Exploring an antibody interface with a bacterial demethylase

The surface that this antibody Fv covers on its target, a bacterial demethylase, is made largely of loops, with contributions from strands and helices. It mixes tryptophans, tyrosines and histidines with several aspartates and a few basic residues.

Target sequence: MNKSLSDDWRRHGQEKYLKGAKLIARDYNPYKPGWDHDHCAFCGDTFSMNEGDIKQGYSTIDSYYWICNQCYDDFKDEFEWQIEDMKE

Starting antibody: VH: QVQLVQSGAEVKKPGSSVKVSCKASGYTDDFFDLSWVRQAPGQGLEYLGYIQTYTDSPNYNEKFKGRVTITADKSTSTAYMELSSLRSEDTAVYYCARGLGPRGGYFELDVWGQGTMVTVSS VL: DVVMTQSPLSLPVTLGQPASISCRSSQSLLYRDRNFLFNWFQQRPGQSPRRLIYKVSNRDSGVPDRFSGSGSGTDFTLKISRVEAEDVGVYYCMQFLQGPATFGQGTKLEIK

Numbering is sequential along each chain, and heavy-chain and light-chain residues belong to the antibody. All structures and effects described here come from computation, with no experimental measurement. Each candidate is built on and compared with the baseline, the best design so far.

Light-chain Leu37 only grazes target Cys43 and Gly44. What does the larger ring of p.Leu37Phe do?

Result: The change is predicted to be neutral and is not kept. Phenylalanine rests against target Gly44, a contact that apparently adds little.

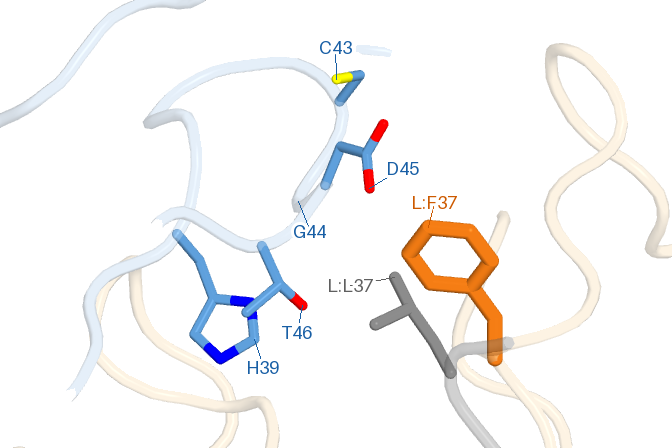
Light-chain p.Leu37Phe, with the old side chain in gray, the new in orange, and target residues including Cys43 and Gly44 in blue. Each close-up shows one of several predicted models, with close polar atoms joined by dashes; the description keeps to bonds found in a majority of the models.

Heavy-chain Asp30 forms a salt bridge with target Lys32. What happens when p.Asp30Thr removes its charge?

Result: This candidate is predicted to be neutral, so the baseline stands. Threonine makes no lasting target contact, suggesting that the bridge is dispensable, perhaps because heavy-chain Asp29 pairs with the same lysine.

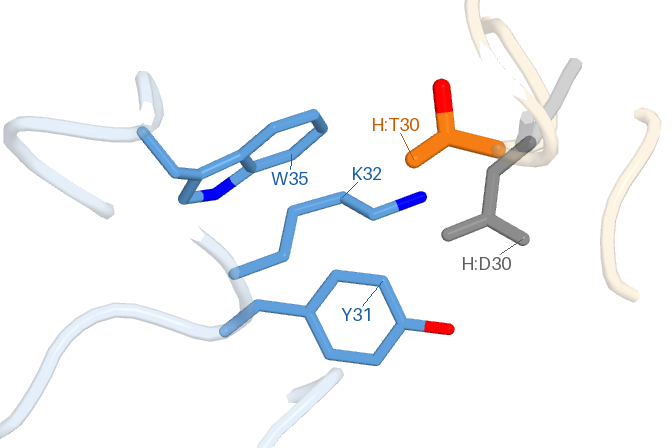
Heavy-chain p.Asp30Thr near target Tyr31, Lys32 and Trp35.

Heavy-chain Ser57 lies against target Tyr17, and light-chain Tyr31 against target Trp9 and Cys43. How does heavy-chain p.Ser57Tyr + light-chain p.Tyr31Ile fare?

Result: Predicted to be neutral, the pair is set aside. The new tyrosine adds target Lys16, while isoleucine loses Trp9. Light-chain Arg32 escapes the like charge of target Arg10 and pairs with target Asp45. Gains and losses may cancel.

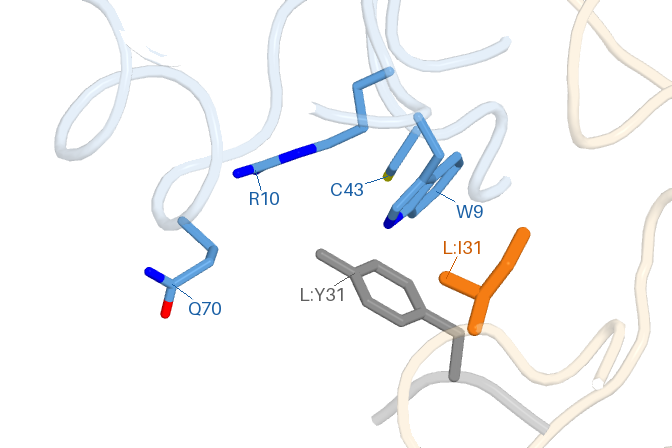
Light-chain p.Tyr31Ile near target Trp9, Arg10 and Cys43.

Heavy-chain Tyr50 brushes target His12. Heavy-chain Arg103, in CDR-H3, contacts target Trp35, Tyr64 and Tyr65 and forms a salt bridge with Asp38. What follows from heavy-chain p.Tyr50Arg + p.Arg103Gly?

Result: The combination is predicted to be deleterious and is dropped. No reliable binding geometry emerges. Losing arginine's reach across the aromatic patch is a plausible cause, but either change could be responsible.

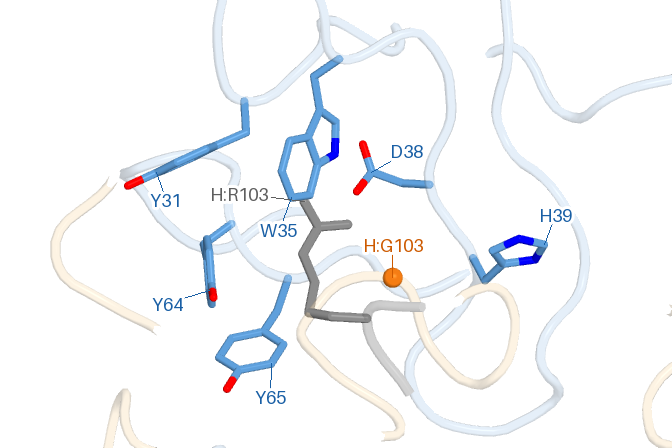
Heavy-chain p.Arg103Gly among target Trp35, Asp38, Tyr64 and Tyr65.

Heavy-chain Phe32 and light-chain Phe36 lack persistent target contacts, and heavy-chain Gly105 skims target His39. What about heavy-chain p.Phe32Tyr + heavy-chain p.Gly105Ala + light-chain p.Phe36Leu?

Result: The trio is predicted to be neutral and is not adopted. Leucine meets target Asp45 and the antibody shifts. Heavy-chain Pro102 and Phe107 gain packing, possibly offset by contacts lost at heavy-chain Gln52 and Tyr106.

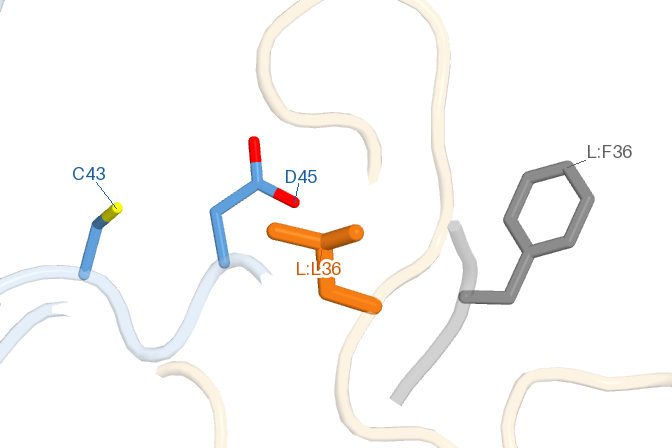
Light-chain p.Phe36Leu beside target Cys43 and Asp45.

Light-chain Lys55 forms a salt bridge with target Asp53, while heavy-chain Tyr50 just reaches target His12. How does heavy-chain p.Tyr50Arg + light-chain p.Lys55Gln compare?

Result: It is predicted to be strongly deleterious, and the baseline stays. The antibody cannot be placed with confidence. Glutamine lacks the charge for the bridge, but Arg50, present in both deleterious candidates so far, is also suspect.

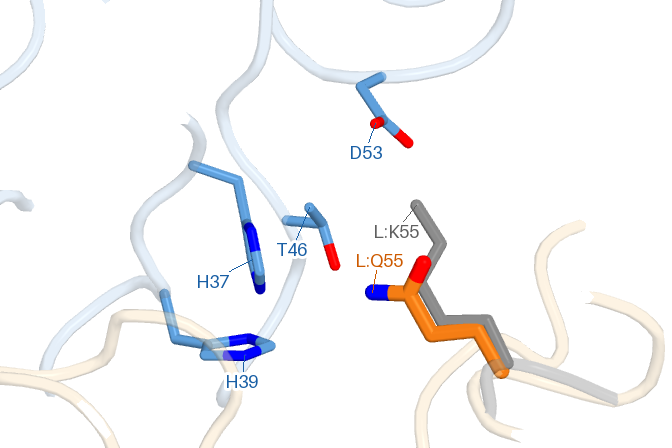
Light-chain p.Lys55Gln, overlaid on the baseline pose, near target Thr46 and Asp53.

Heavy-chain Thr55 sits against target Tyr17 and Tyr65. What does the charge of p.Thr55Asp bring?

Result: The effect is predicted to be neutral, and threonine stays. Aspartate still touches Tyr17 and trades packing on Tyr65 for a hydrogen bond, apparently an even exchange. Heavy-chain Tyr50 also gains a hydrogen bond to target His12.

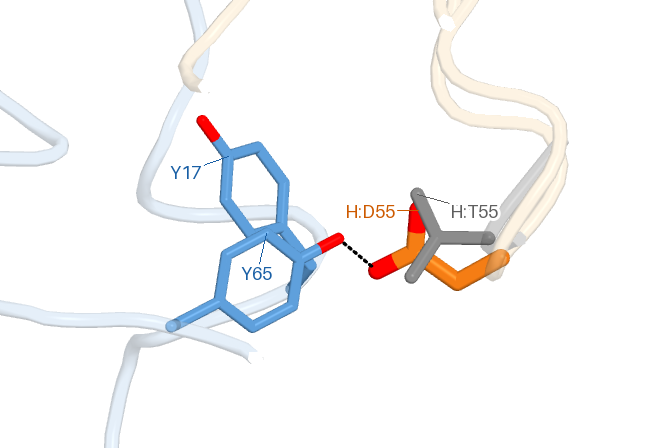
Heavy-chain p.Thr55Asp beside target Tyr17 and Tyr65.

Heavy-chain Arg103 spans the aromatic patch, heavy-chain Gly105 borders target His39, and light-chain Arg34 pairs with target Asp45. What comes of heavy-chain p.Arg103Leu + heavy-chain p.Gly105Arg + light-chain p.Arg34Gly?

Result: Predicted to be strongly deleterious, this candidate is discarded. It yields no dependable model of the complex. Removing two salt bridges and adding bulk at a glycine could each contribute.

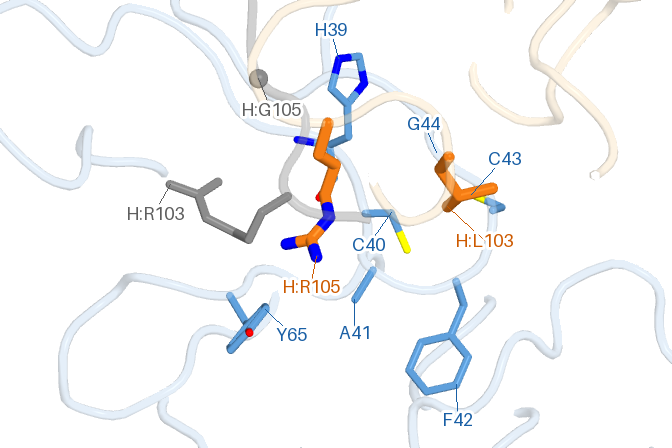
Heavy-chain p.Arg103Leu + p.Gly105Arg, overlaid on the baseline pose, near target His39, Ala41 and Tyr65.

Heavy-chain Gln52 hydrogen-bonds to target Tyr17 and Tyr65, whereas heavy-chain Glu108 has no regular target partner. What is the effect of heavy-chain p.Gln52Val + p.Glu108Gly?

Result: The pair is predicted to be deleterious and is not kept. The antibody's placement becomes uncertain. Valine's side chain cannot hydrogen-bond and glycine might loosen CDR-H3, but these effects cannot be separated.

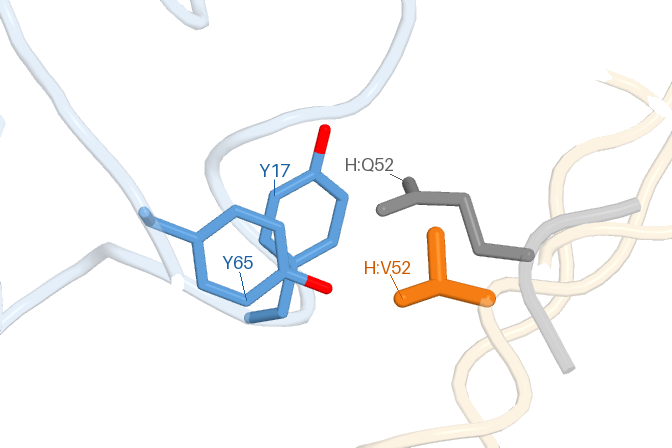
Heavy-chain p.Gln52Val beside target Tyr17 and Tyr65.

Light-chain Tyr31 covers target Trp9 and Cys43, light-chain Arg34 bridges to target Asp45, and heavy-chain Gly105 skims target His39. Where does heavy-chain p.Gly105Val + light-chain p.Tyr31Arg + light-chain p.Arg34Lys lead?

Result: The set is predicted to be neutral, leaving the baseline unchanged. Although the antibody shifts, arginine still lies against target Trp9 and lysine preserves the Asp45 bridge, which may explain the tolerance.

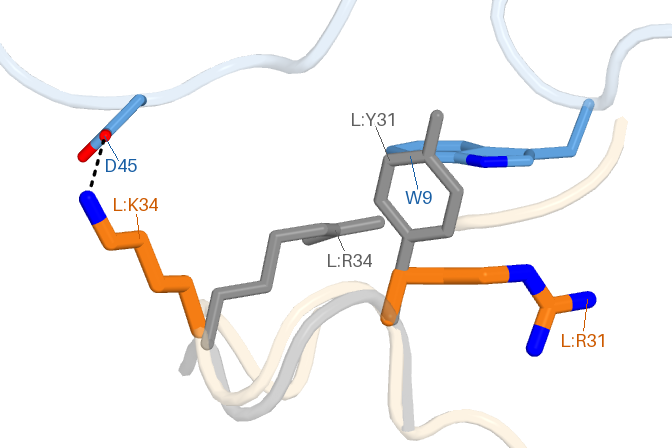
Light-chain p.Tyr31Arg + p.Arg34Lys near target Trp9 and Asp45, with the baseline overlaid on the new pose.

Heavy-chain Tyr54 hydrogen-bonds to target Asp62 and leans on Tyr64, while light-chain Gln98 rests on target Trp9. How does heavy-chain p.Tyr54Arg + light-chain p.Gln98Gly fare?

Result: The pair is predicted to be beneficial, and both changes enter the baseline. Arginine forms a salt bridge with target Asp62 and lies along Tyr64 and Tyr65, while glycine hardly reaches Trp9. Heavy-chain Tyr50 and Tyr106 gain hydrogen bonds to target His12, though heavy-chain Gln52 loses its bond to target Tyr65. A long cation plausibly suits an acid flanked by aromatic rings, but neither change is tested alone.

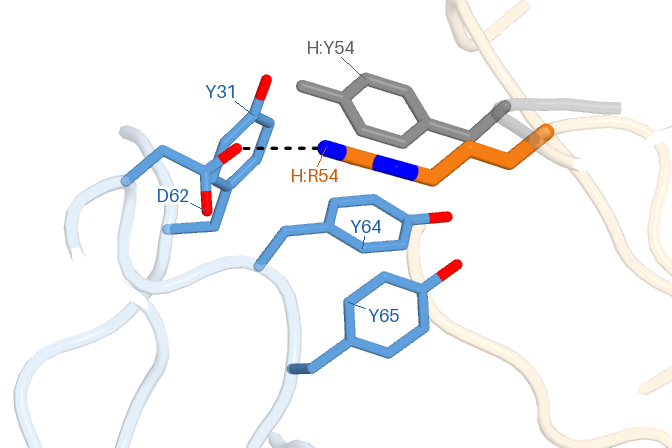
Heavy-chain p.Tyr54Arg near target Asp62, Tyr64 and Tyr65.

Heavy-chain Pro102 now rests on target Trp35. What happens when p.Pro102Gly removes its ring?

Result: This change is predicted to be beneficial and is carried forward. Glycine only brushes target Trp35, His37 and Asp38. Heavy-chain Gln52 regains its bond to target Tyr65, while heavy-chain Arg103 loses its salt bridge and packing with target Asp38. These contacts do not clearly explain the gain; a freer backbone may let the loop settle better.

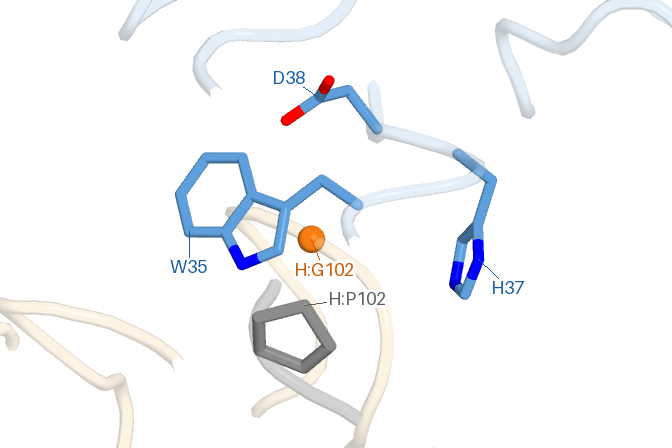
Heavy-chain p.Pro102Gly near target Trp35, His37 and Asp38, with the previous baseline overlaid on the new pose.

Light-chain Lys55 now hydrogen-bonds to target Thr46 besides pairing with Asp53. What does p.Lys55Tyr do?

Result: The change is predicted to be strongly deleterious, so lysine stays. No trustworthy binding arrangement is found. A bulky, uncharged ring probably fits this polar site poorly, and lost charge would also be consistent with the earlier glutamine candidate.

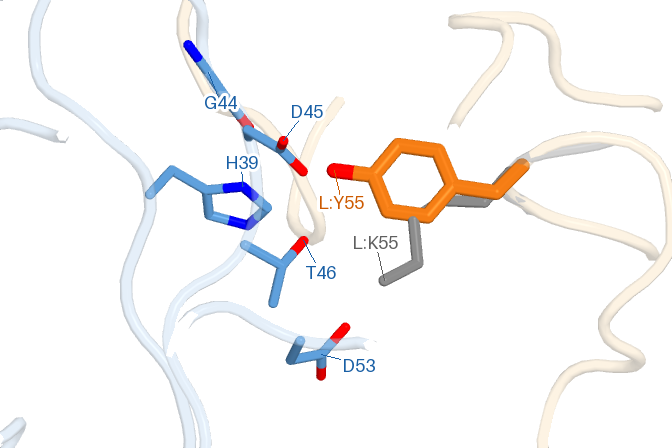
Light-chain p.Lys55Tyr, overlaid on the baseline pose, near target Thr46 and Asp53.

In this baseline, heavy-chain Asn59 touches target His12, heavy-chain Glu108 hydrogen-bonds to target His37 and His39, and light-chain Tyr31 contacts target Trp9, Arg10 and Cys43. What about heavy-chain p.Asn59Lys + heavy-chain p.Glu108His + light-chain p.Tyr31Glu?

Result: Together they are predicted to be strongly deleterious, and none is kept. The model is too uncertain to assign contacts. Disrupted bonds to the target histidines and lost packing against Trp9 are possible causes, as is the added lysine.

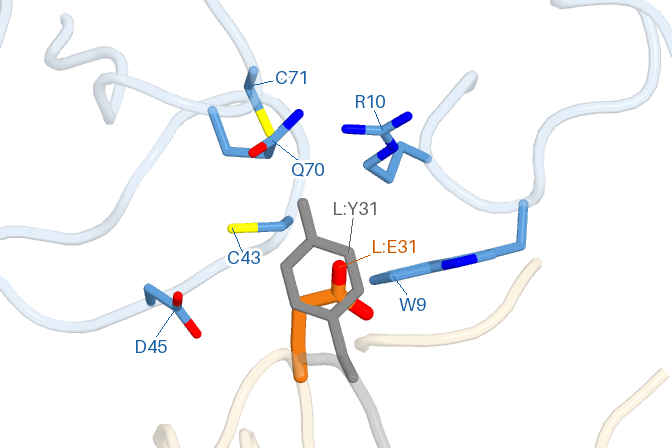
Light-chain p.Tyr31Glu near target Trp9, Arg10, Cys43 and Asp45.

Heavy-chain Gln52 hydrogen-bonds to target Tyr17 and Tyr65, heavy-chain Thr55 touches target Tyr17, and light-chain Phe36 now covers target Cys43, Gly44 and Asp45. What follows from heavy-chain p.Gln52Glu + heavy-chain p.Thr55Pro + light-chain p.Phe36Leu?

Result: The trio is predicted to be beneficial and joins the baseline. Glutamate gives up both hydrogen bonds, proline keeps target Tyr17, and leucine retains target Cys43 and Asp45. The backbone of heavy-chain Arg54 gains a hydrogen bond to target Tyr65. Proline may steady CDR-H2, although no single change can be credited.

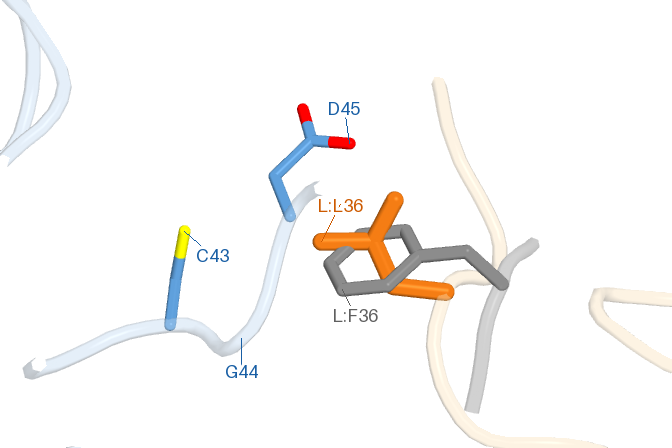
Light-chain p.Phe36Leu beside target Cys43, Gly44 and Asp45.

This last candidate is the best overall and is predicted to be far better than the start. It carries heavy-chain p.Gln52Glu + p.Tyr54Arg + p.Thr55Pro + p.Pro102Gly and light-chain p.Phe36Leu + p.Gln98Gly.

Final antibody: VH: QVQLVQSGAEVKKPGSSVKVSCKASGYTDDFFDLSWVRQAPGQGLEYLGYIETRPDSPNYNEKFKGRVTITADKSTSTAYMELSSLRSEDTAVYYCARGLGGRGGYFELDVWGQGTMVTVSS VL: DVVMTQSPLSLPVTLGQPASISCRSSQSLLYRDRNLLFNWFQQRPGQSPRRLIYKVSNRDSGVPDRFSGSGSGTDFTLKISRVEAEDVGVYYCMQFLGGPATFGQGTKLEIK

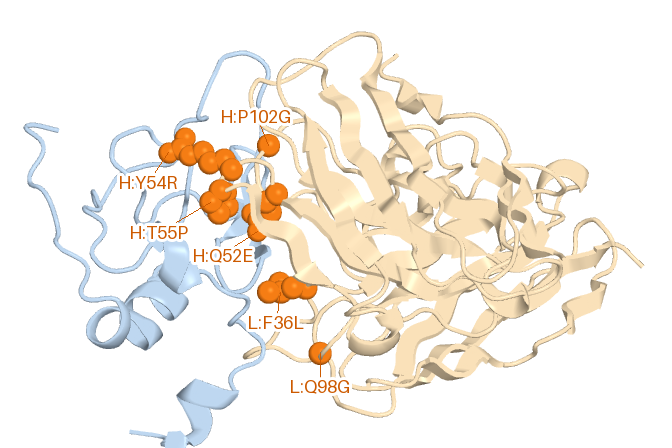
The final complex, with the target in pale blue, the antibody in pale orange, and side chains that differ from the start as orange spheres.

The predictions favor positive side chains facing the target's aspartates: light-chain Lys55 at Asp53, arginine or lysine at light-chain position 34 for Asp45, and heavy-chain Arg54 at Asp62. Heavy-chain Arg54 and Arg103 also cover target Tyr64 and Tyr65. In heavy-chain CDR-H3, the favored design has glycine at 102, backbone hydrogen bonds from Gly101 and Arg103 to the target stretch from Asp36 to His39, and Glu108 engaging target His37 and His39. Aromatic or nonpolar packing completes the site, with light-chain Tyr31 and Leu97 on target Trp9, light-chain Leu36 on target Cys43, and heavy-chain Pro55 on target Tyr17.

The clearest predicted risk is replacing light-chain Lys55 with an uncharged residue. Combined changes also counsel, less directly, against removing heavy-chain Arg103 or Glu108, placing arginine at heavy-chain position 50, or making light-chain position 31 acidic.